Engineer: The binder covers a patch of helices and an adjoining loop on a DUF4129 domain-containing protein from Micrococcales.

The target sequence, possibly a single domain, is: MPAPLPEAVADELTRLVRRWQALPLDQALSFSAPVRALAQQYAAARHPGIPLPDLGPAVLPDQLTVVLYDALAAGDVTPAAAHADLVGLRRTLSARPNAGSRPVE

The starting nanobody is: ELQLVESGGGLVQAGGSLTVSCAASGFTDDFYIEHWSRQAPGKERELVATIGIRDSTNYADTVKGRFTISRDNAKNTLYLQMNSLKPEDTAMYYCARIDGSGLGPVYWGQGTQVTVSG

How do they meet?

Analyst: With each chain numbered sequentially, the binder's Ile33 in CDR1 lies against target Leu55 and Val59. CDR2 gathers around target Asp62, and Leu103 in CDR3 rests on target His47, Leu52 and Pro53. These structures, and every verdict on stronger, weaker or unchanged binding, are computed rather than measured. Each candidate is compared with the reference, the best design so far.

Engineer: What does Gly100→Glu in CDR3 do?

Analyst: It scores below the starting design. Gly100 only grazes target Asp62, Gln63 and Val66, and the glutamate version cannot be placed reliably, so the cause is unclear.

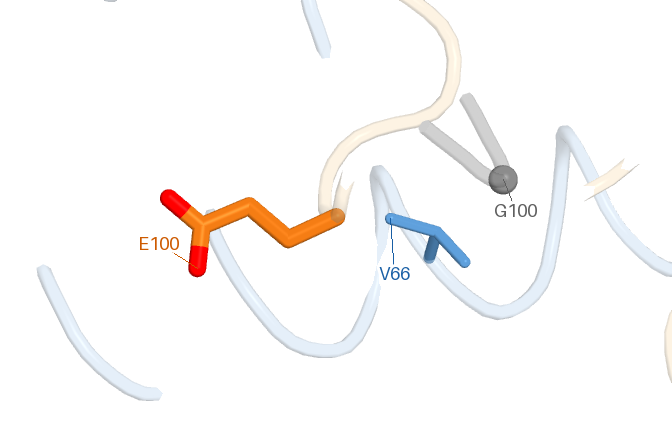
Gly100→Glu overlaid on the reference pose near target Val66, with the old side chain gray, the new one orange and the target blue. Throughout, dashed lines are the polar contacts of just the one model drawn; a bond that most other predictions lack is treated as absent in the text.

Engineer: And Ser56→Val in CDR2?

Analyst: That is expected to hurt. Ser56 hydrogen-bonds to target Gln21 and touches target Ala58. Valine has no hydroxyl for that bond, which may be why no dependable pose emerges.

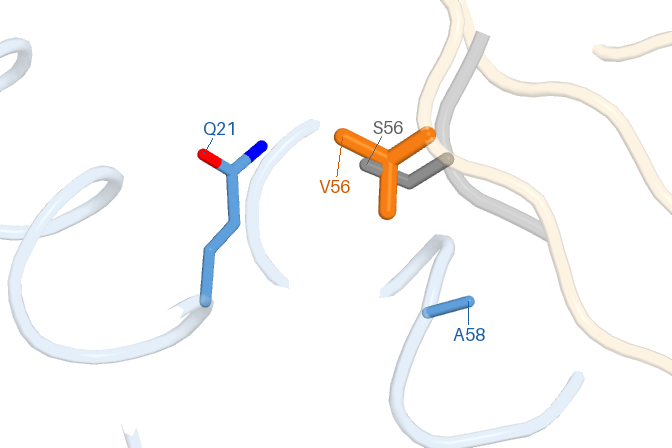
Ser56→Val with target Gln21 and Ala58.

Engineer: What about Arg54→Phe in CDR2 with Val106→Ala in CDR3?

Analyst: This candidate ranks better and becomes the reference. Arg54 touches target Val17, forms a salt bridge with Asp62 and hydrogen-bonds to Thr65. Phe54 lies against those same residues and target Met1, with a backbone hydrogen bond to Asp62. The ring may suit this partly nonpolar patch, though its effect is not separated from that of binder position 106, where neither residue makes lasting contact.

Elsewhere, binder Phe31 gains target Tyr69, and binder Ile33 trades target Val59 for Asp62 and Gln63. Binder Ser56 leaves target Ala58, and binder Ser101 loses its backbone bond to target Gln63.

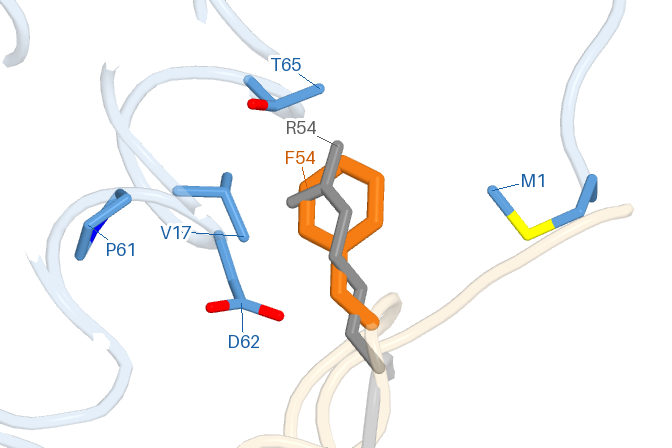
Arg54→Phe with target Met1, Val17, Asp62 and Thr65.

Engineer: How does Gly100→Glu fare on this reference?

Analyst: It ranks far worse. Here the glycine sits at the fringe of target Val66 and Asp70. The candidate has no trustworthy pose, so its contacts cannot explain the drop.

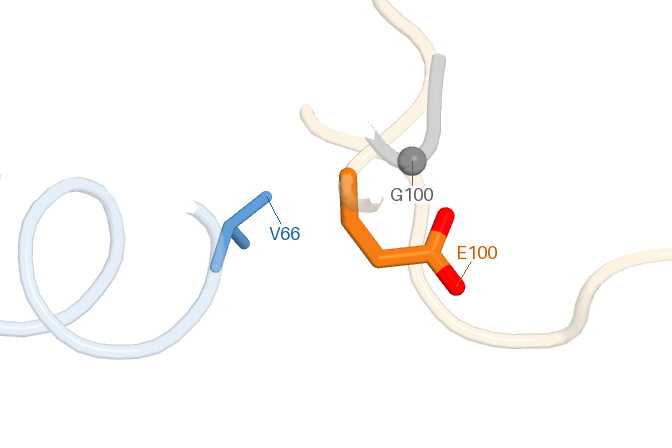
Gly100→Glu overlaid on the reference pose beside target Val66.

Engineer: Suppose Ile33→Thr comes with Gly100→Asn.

Analyst: The pair scores far below the reference, with no reliable placement. Ile33 nestles among target Leu55, Asp62, Gln63 and Val66, and the smaller, polar threonine may fill that space poorly. Asparagine also adds bulk near target Val66 and Asp70, so either could be responsible.

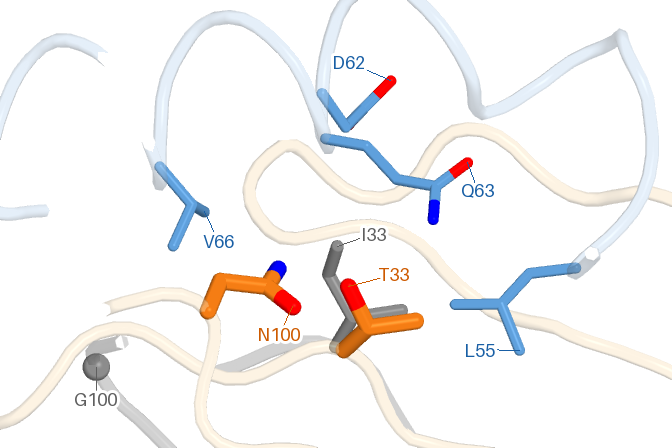
Ile33→Thr and Gly100→Asn overlaid on the reference pose, with target Leu55, Asp62, Gln63 and Val66.

Engineer: What of Ile33→Val with Phe54→Leu?

Analyst: That is a far poorer predicted binder, and its position on the target is uncertain. Both side chains stay hydrophobic but shrink, one beside target Leu55 and Val66, the other beside target Val17 and Thr65. Looser packing is plausible, but neither substitution can be singled out.

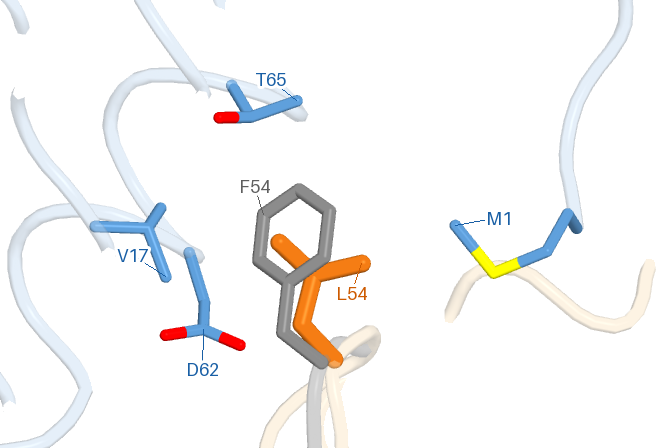
Phe54→Leu overlaid on the reference pose, with target Met1, Val17, Asp62 and Thr65.

Engineer: And Ile98→Thr with Ser101→Ala, both in CDR3?

Analyst: They are expected to hurt greatly, and no convincing complex is predicted. Ile98 leans on target Leu55, while Ser101 skims target His47, Val66, Val67 and Asp70. Threonine may weaken a nonpolar contact, though losing the serine hydroxyl could matter too.

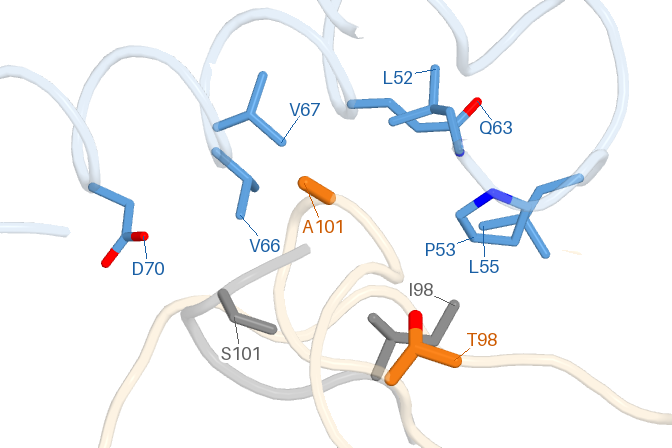
Ile98→Thr and Ser101→Ala overlaid on the reference pose, with target Leu55, Val66, Val67 and Asp70.

Engineer: What happens with Asp30→Trp in CDR1 and Asn58→Tyr in CDR2?

Analyst: The candidate scores above the reference, and both substitutions carry forward. Asp30 has no stable partner, whereas Trp30 reaches target Pro2. Tyr58 keeps the asparagine's contact with target Gly56 and adds Pro57. Aromatic rings often stack well on proline, which could account for a gain at either site. Meanwhile, binder Phe31 loses target Pro2, and binder Phe54 loses target Met1.

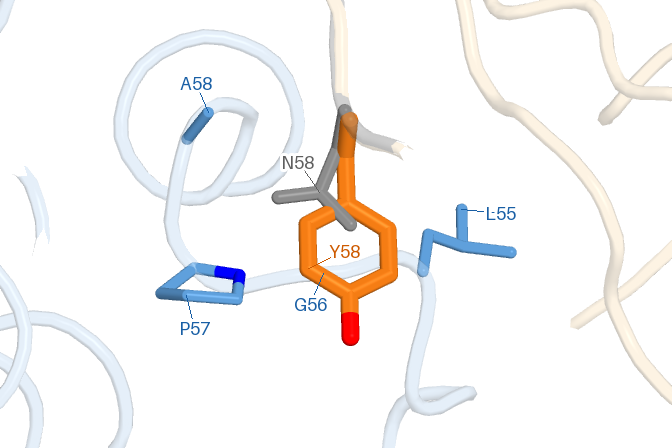
Asn58→Tyr with target Leu55, Gly56, Pro57 and Ala58.

Engineer: How about Ser101→Asp with Leu103→Pro?

Analyst: It ranks worse. Where serine makes only glancing contact, Asp101 forms a salt bridge with target Arg46, a hydrogen bond to His47 and a backbone bond to Asp70. However, it also brings its negative charge close to that of target Asp70. Pro103 keeps leucine's target partners, Ala43, His47, Ile50 and Leu52. Repulsion or a constrained backbone may outweigh the new bonds.

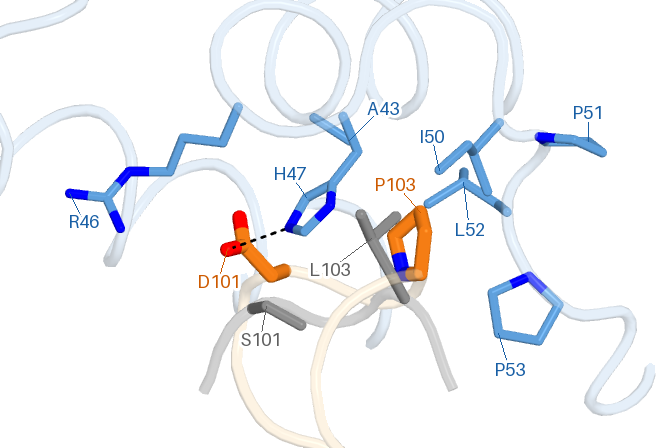
Ser101→Asp and Leu103→Pro with target Ala43, Arg46, His47, Ile50 and Leu52.

Engineer: And Phe54→Leu with Leu103→Val?

Analyst: That scores about level with the reference, which stays. Leu54 holds target Val17 and Asp62, backbone bond included, but loses Thr65. Val103 holds target His47, Ile50 and Leu52 but loses Ala43. New contacts may compensate: binder His35 meets target Leu55, and binder Ser56 touches target Val59 and hydrogen-bonds to Asp62. Leucine's acceptability here hints that Val33 is the costlier half of the earlier pair.

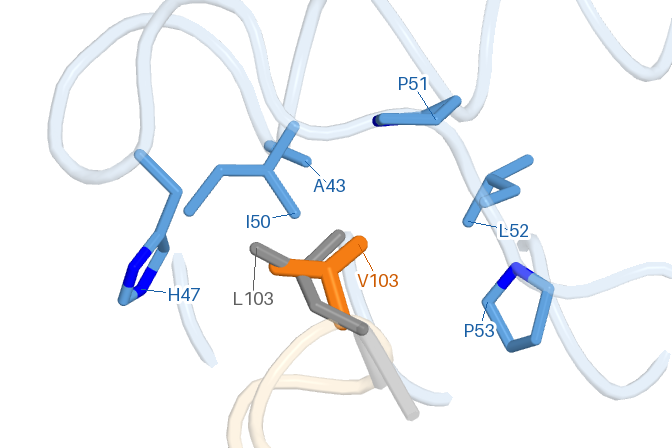
Leu103→Val with target Ala43, His47, Ile50 and Leu52.

Engineer: What does Ser101→Val do alone?

Analyst: It makes a poorer predicted binder. Valine settles against target His47, where serine only brushes that residue and target Val66, Val67 and Asp70. The contacts don't explain the decline, though a small hydroxyl side chain may suit this spot.

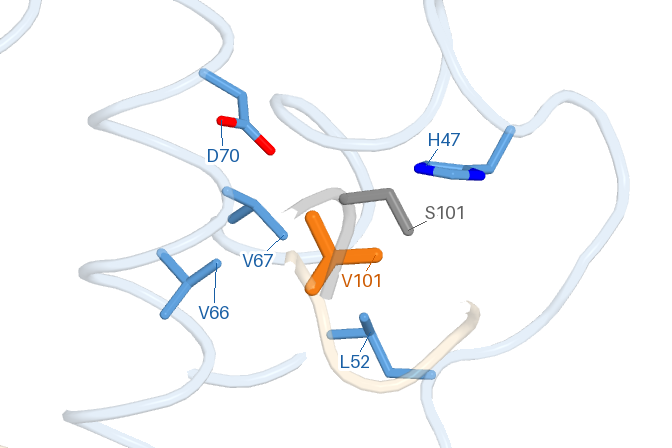
Ser101→Val with target His47, Leu52, Val66, Val67 and Asp70.

Engineer: What about Gly100→Glu on the current reference?

Analyst: It is expected to help, and it is kept. Like glycine, Glu100 scarcely reaches target Val66 and Asp70, so local contacts offer no reason. The visible shift is in CDR1, where Trp30 takes over target Tyr69 from binder Phe31. The same substitution ranks far worse without Trp30 and Tyr58, so its value appears to depend on the rest of the binder.

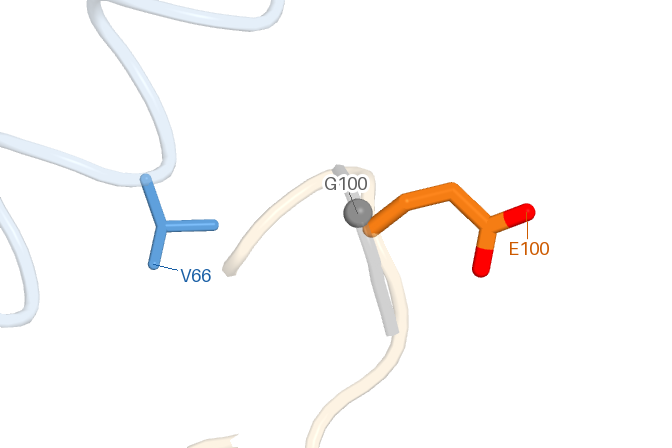
Gly100→Glu beside target Val66.

Engineer: How do Ile53→Val and Phe54→Pro fare in CDR2?

Analyst: They score far below the reference and leave the pose unresolved. Both original residues make backbone hydrogen bonds to target Asp62, and together they cover target Val17, Thr65 and Val66. Proline lacks a backbone NH and valine is shorter than isoleucine, so bonding and packing could both suffer.

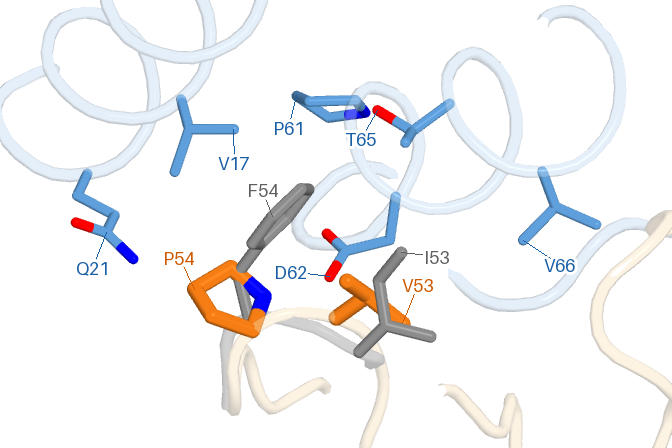
Ile53→Val and Phe54→Pro overlaid on the reference pose, with target Val17, Asp62, Thr65 and Val66.

Engineer: And Ile33→Tyr?

Analyst: It ranks far worse, with no credible placement. Isoleucine fits against target Asp62, Gln63 and Val66, where tyrosine may be too large. Given the threonine and valine candidates, this suggests a site particular about size and shape.

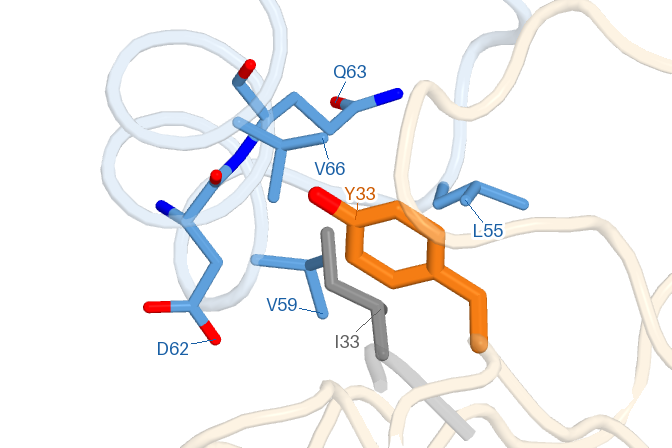
Ile33→Tyr with target Leu55, Val59, Asp62, Gln63 and Val66.

Engineer: What about Phe54→Arg with Tyr58→Arg?

Analyst: The result is a much poorer predicted binder, lacking a dependable pose. Flexible, charged chains replace the rings on target Val17 and Thr65 and on target Gly56 and Pro57. Lost nonpolar packing is a reasonable inference, but each substitution's share is unknown.

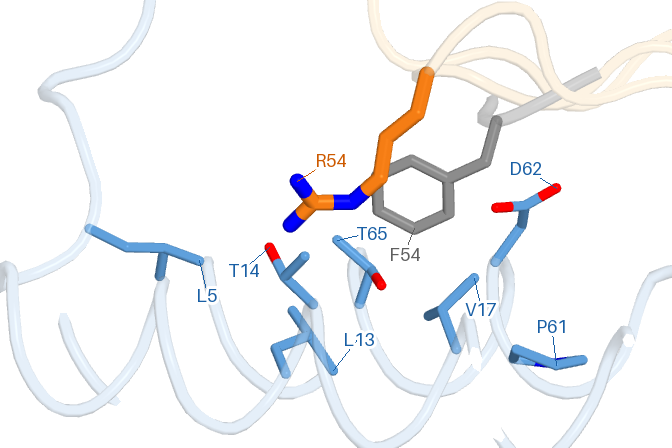
Phe54→Arg with target Val17, Pro61, Asp62 and Thr65.

Engineer: Suppose Trp30→Asp is paired with Gly102→Pro in CDR3.

Analyst: That is expected to hurt badly. Trp30 covers target Pro2 and Tyr69, and Gly102 lightly touches target Leu52, Pro53, Val66 and Val67. Neither replacement keeps a consistent contact. The missing ring, a reshaped CDR3 or both could be the cause.

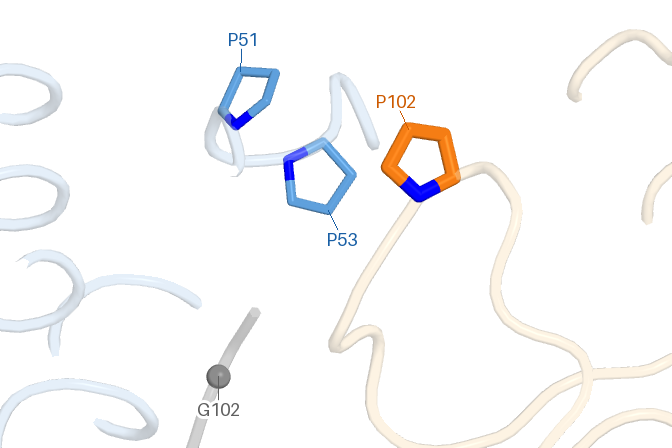
Gly102→Pro with target Pro51 and Pro53, the reference binder overlaid on the new pose.

Engineer: What does Gly52→Lys in CDR2 do?

Analyst: It scores far below the reference. The binder's Gly52 just meets target Val59 and Asp62. Lysine might pair with that aspartate in principle, but no reliable complex emerges, perhaps because a long side chain has no room.

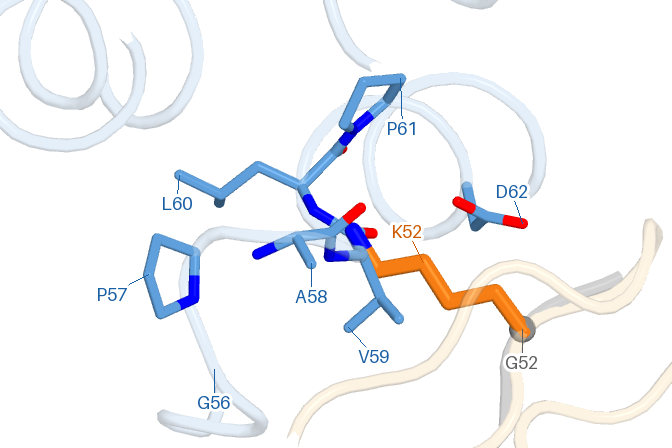
Gly52→Lys overlaid on the reference pose, with target Gly56 through Asp62.

Engineer: And Leu103→Pro alone?

Analyst: It ranks far worse. Both residues touch target Ala43, His47, Ile50 and Leu52, so the partners don't explain it. Proline may fill the patch less well or strain the loop, which would also fit its earlier result and the tolerance of valine.

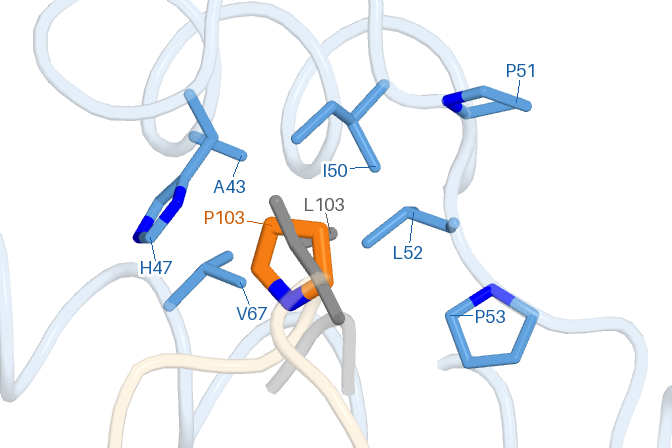
Leu103→Pro with target Ala43, His47, Ile50 and Leu52.

Engineer: Which design is best overall?

Analyst: The one carrying Asp30→Trp, Arg54→Phe, Asn58→Tyr, Gly100→Glu and Val106→Ala. It ranks far better than the start, and its interface is predicted with moderate confidence.

Its sequence is: ELQLVESGGGLVQAGGSLTVSCAASGFTDWFYIEHWSRQAPGKERELVATIGIFDSTYYADTVKGRFTISRDNAKNTLYLQMNSLKPEDTAMYYCARIDESGLGPAYWGQGTQVTVSG

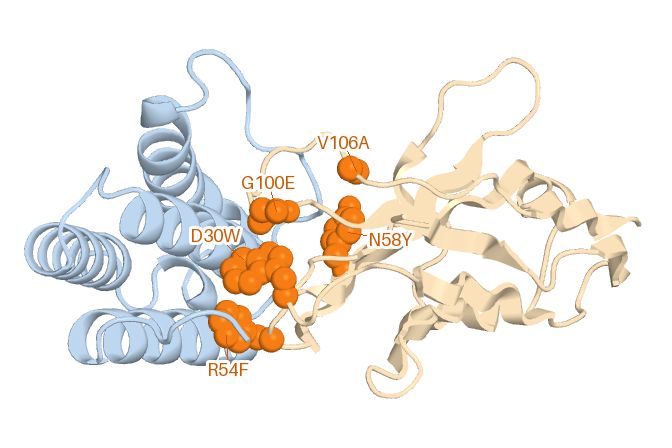
The whole final complex, with the target pale blue, the binder pale orange and side chains that differ from the start as orange spheres.

Engineer: What does this target want from a binder?

Analyst: The predictions favor well-fitted hydrophobic side chains around a polar anchor, target Asp62, which takes backbone hydrogen bonds from binder Ile53 and Phe54. They favor isoleucine at binder position 33, against target Gln63 and Val66, and phenylalanine at 54, against target Val17. Binder Leu103 covers the patch around target His47 and Ile50, although Leu54 with Val103 does about as well.

On the target's loop, Leu55 is met by binder Leu47, Thr50 and Ile98, with Thr50 also bonding to its backbone. At the edges, the predictions favor the aromatic pair Trp30 and Tyr58 against target prolines, and binder Ser56 for its hydrogen bond to target Gln21. Glu100 is favored only once that aromatic pair is present.

They disfavor bulky replacements at binder positions 33 and 52, and proline at 103. Candidates with proline at 54 or 102, or arginine at both 54 and 58, also rank far worse, though those substitutions come only in pairs. Every candidate that replaces Ser101 scores below its reference, even with added contacts, so the predictions favor keeping that small polar residue.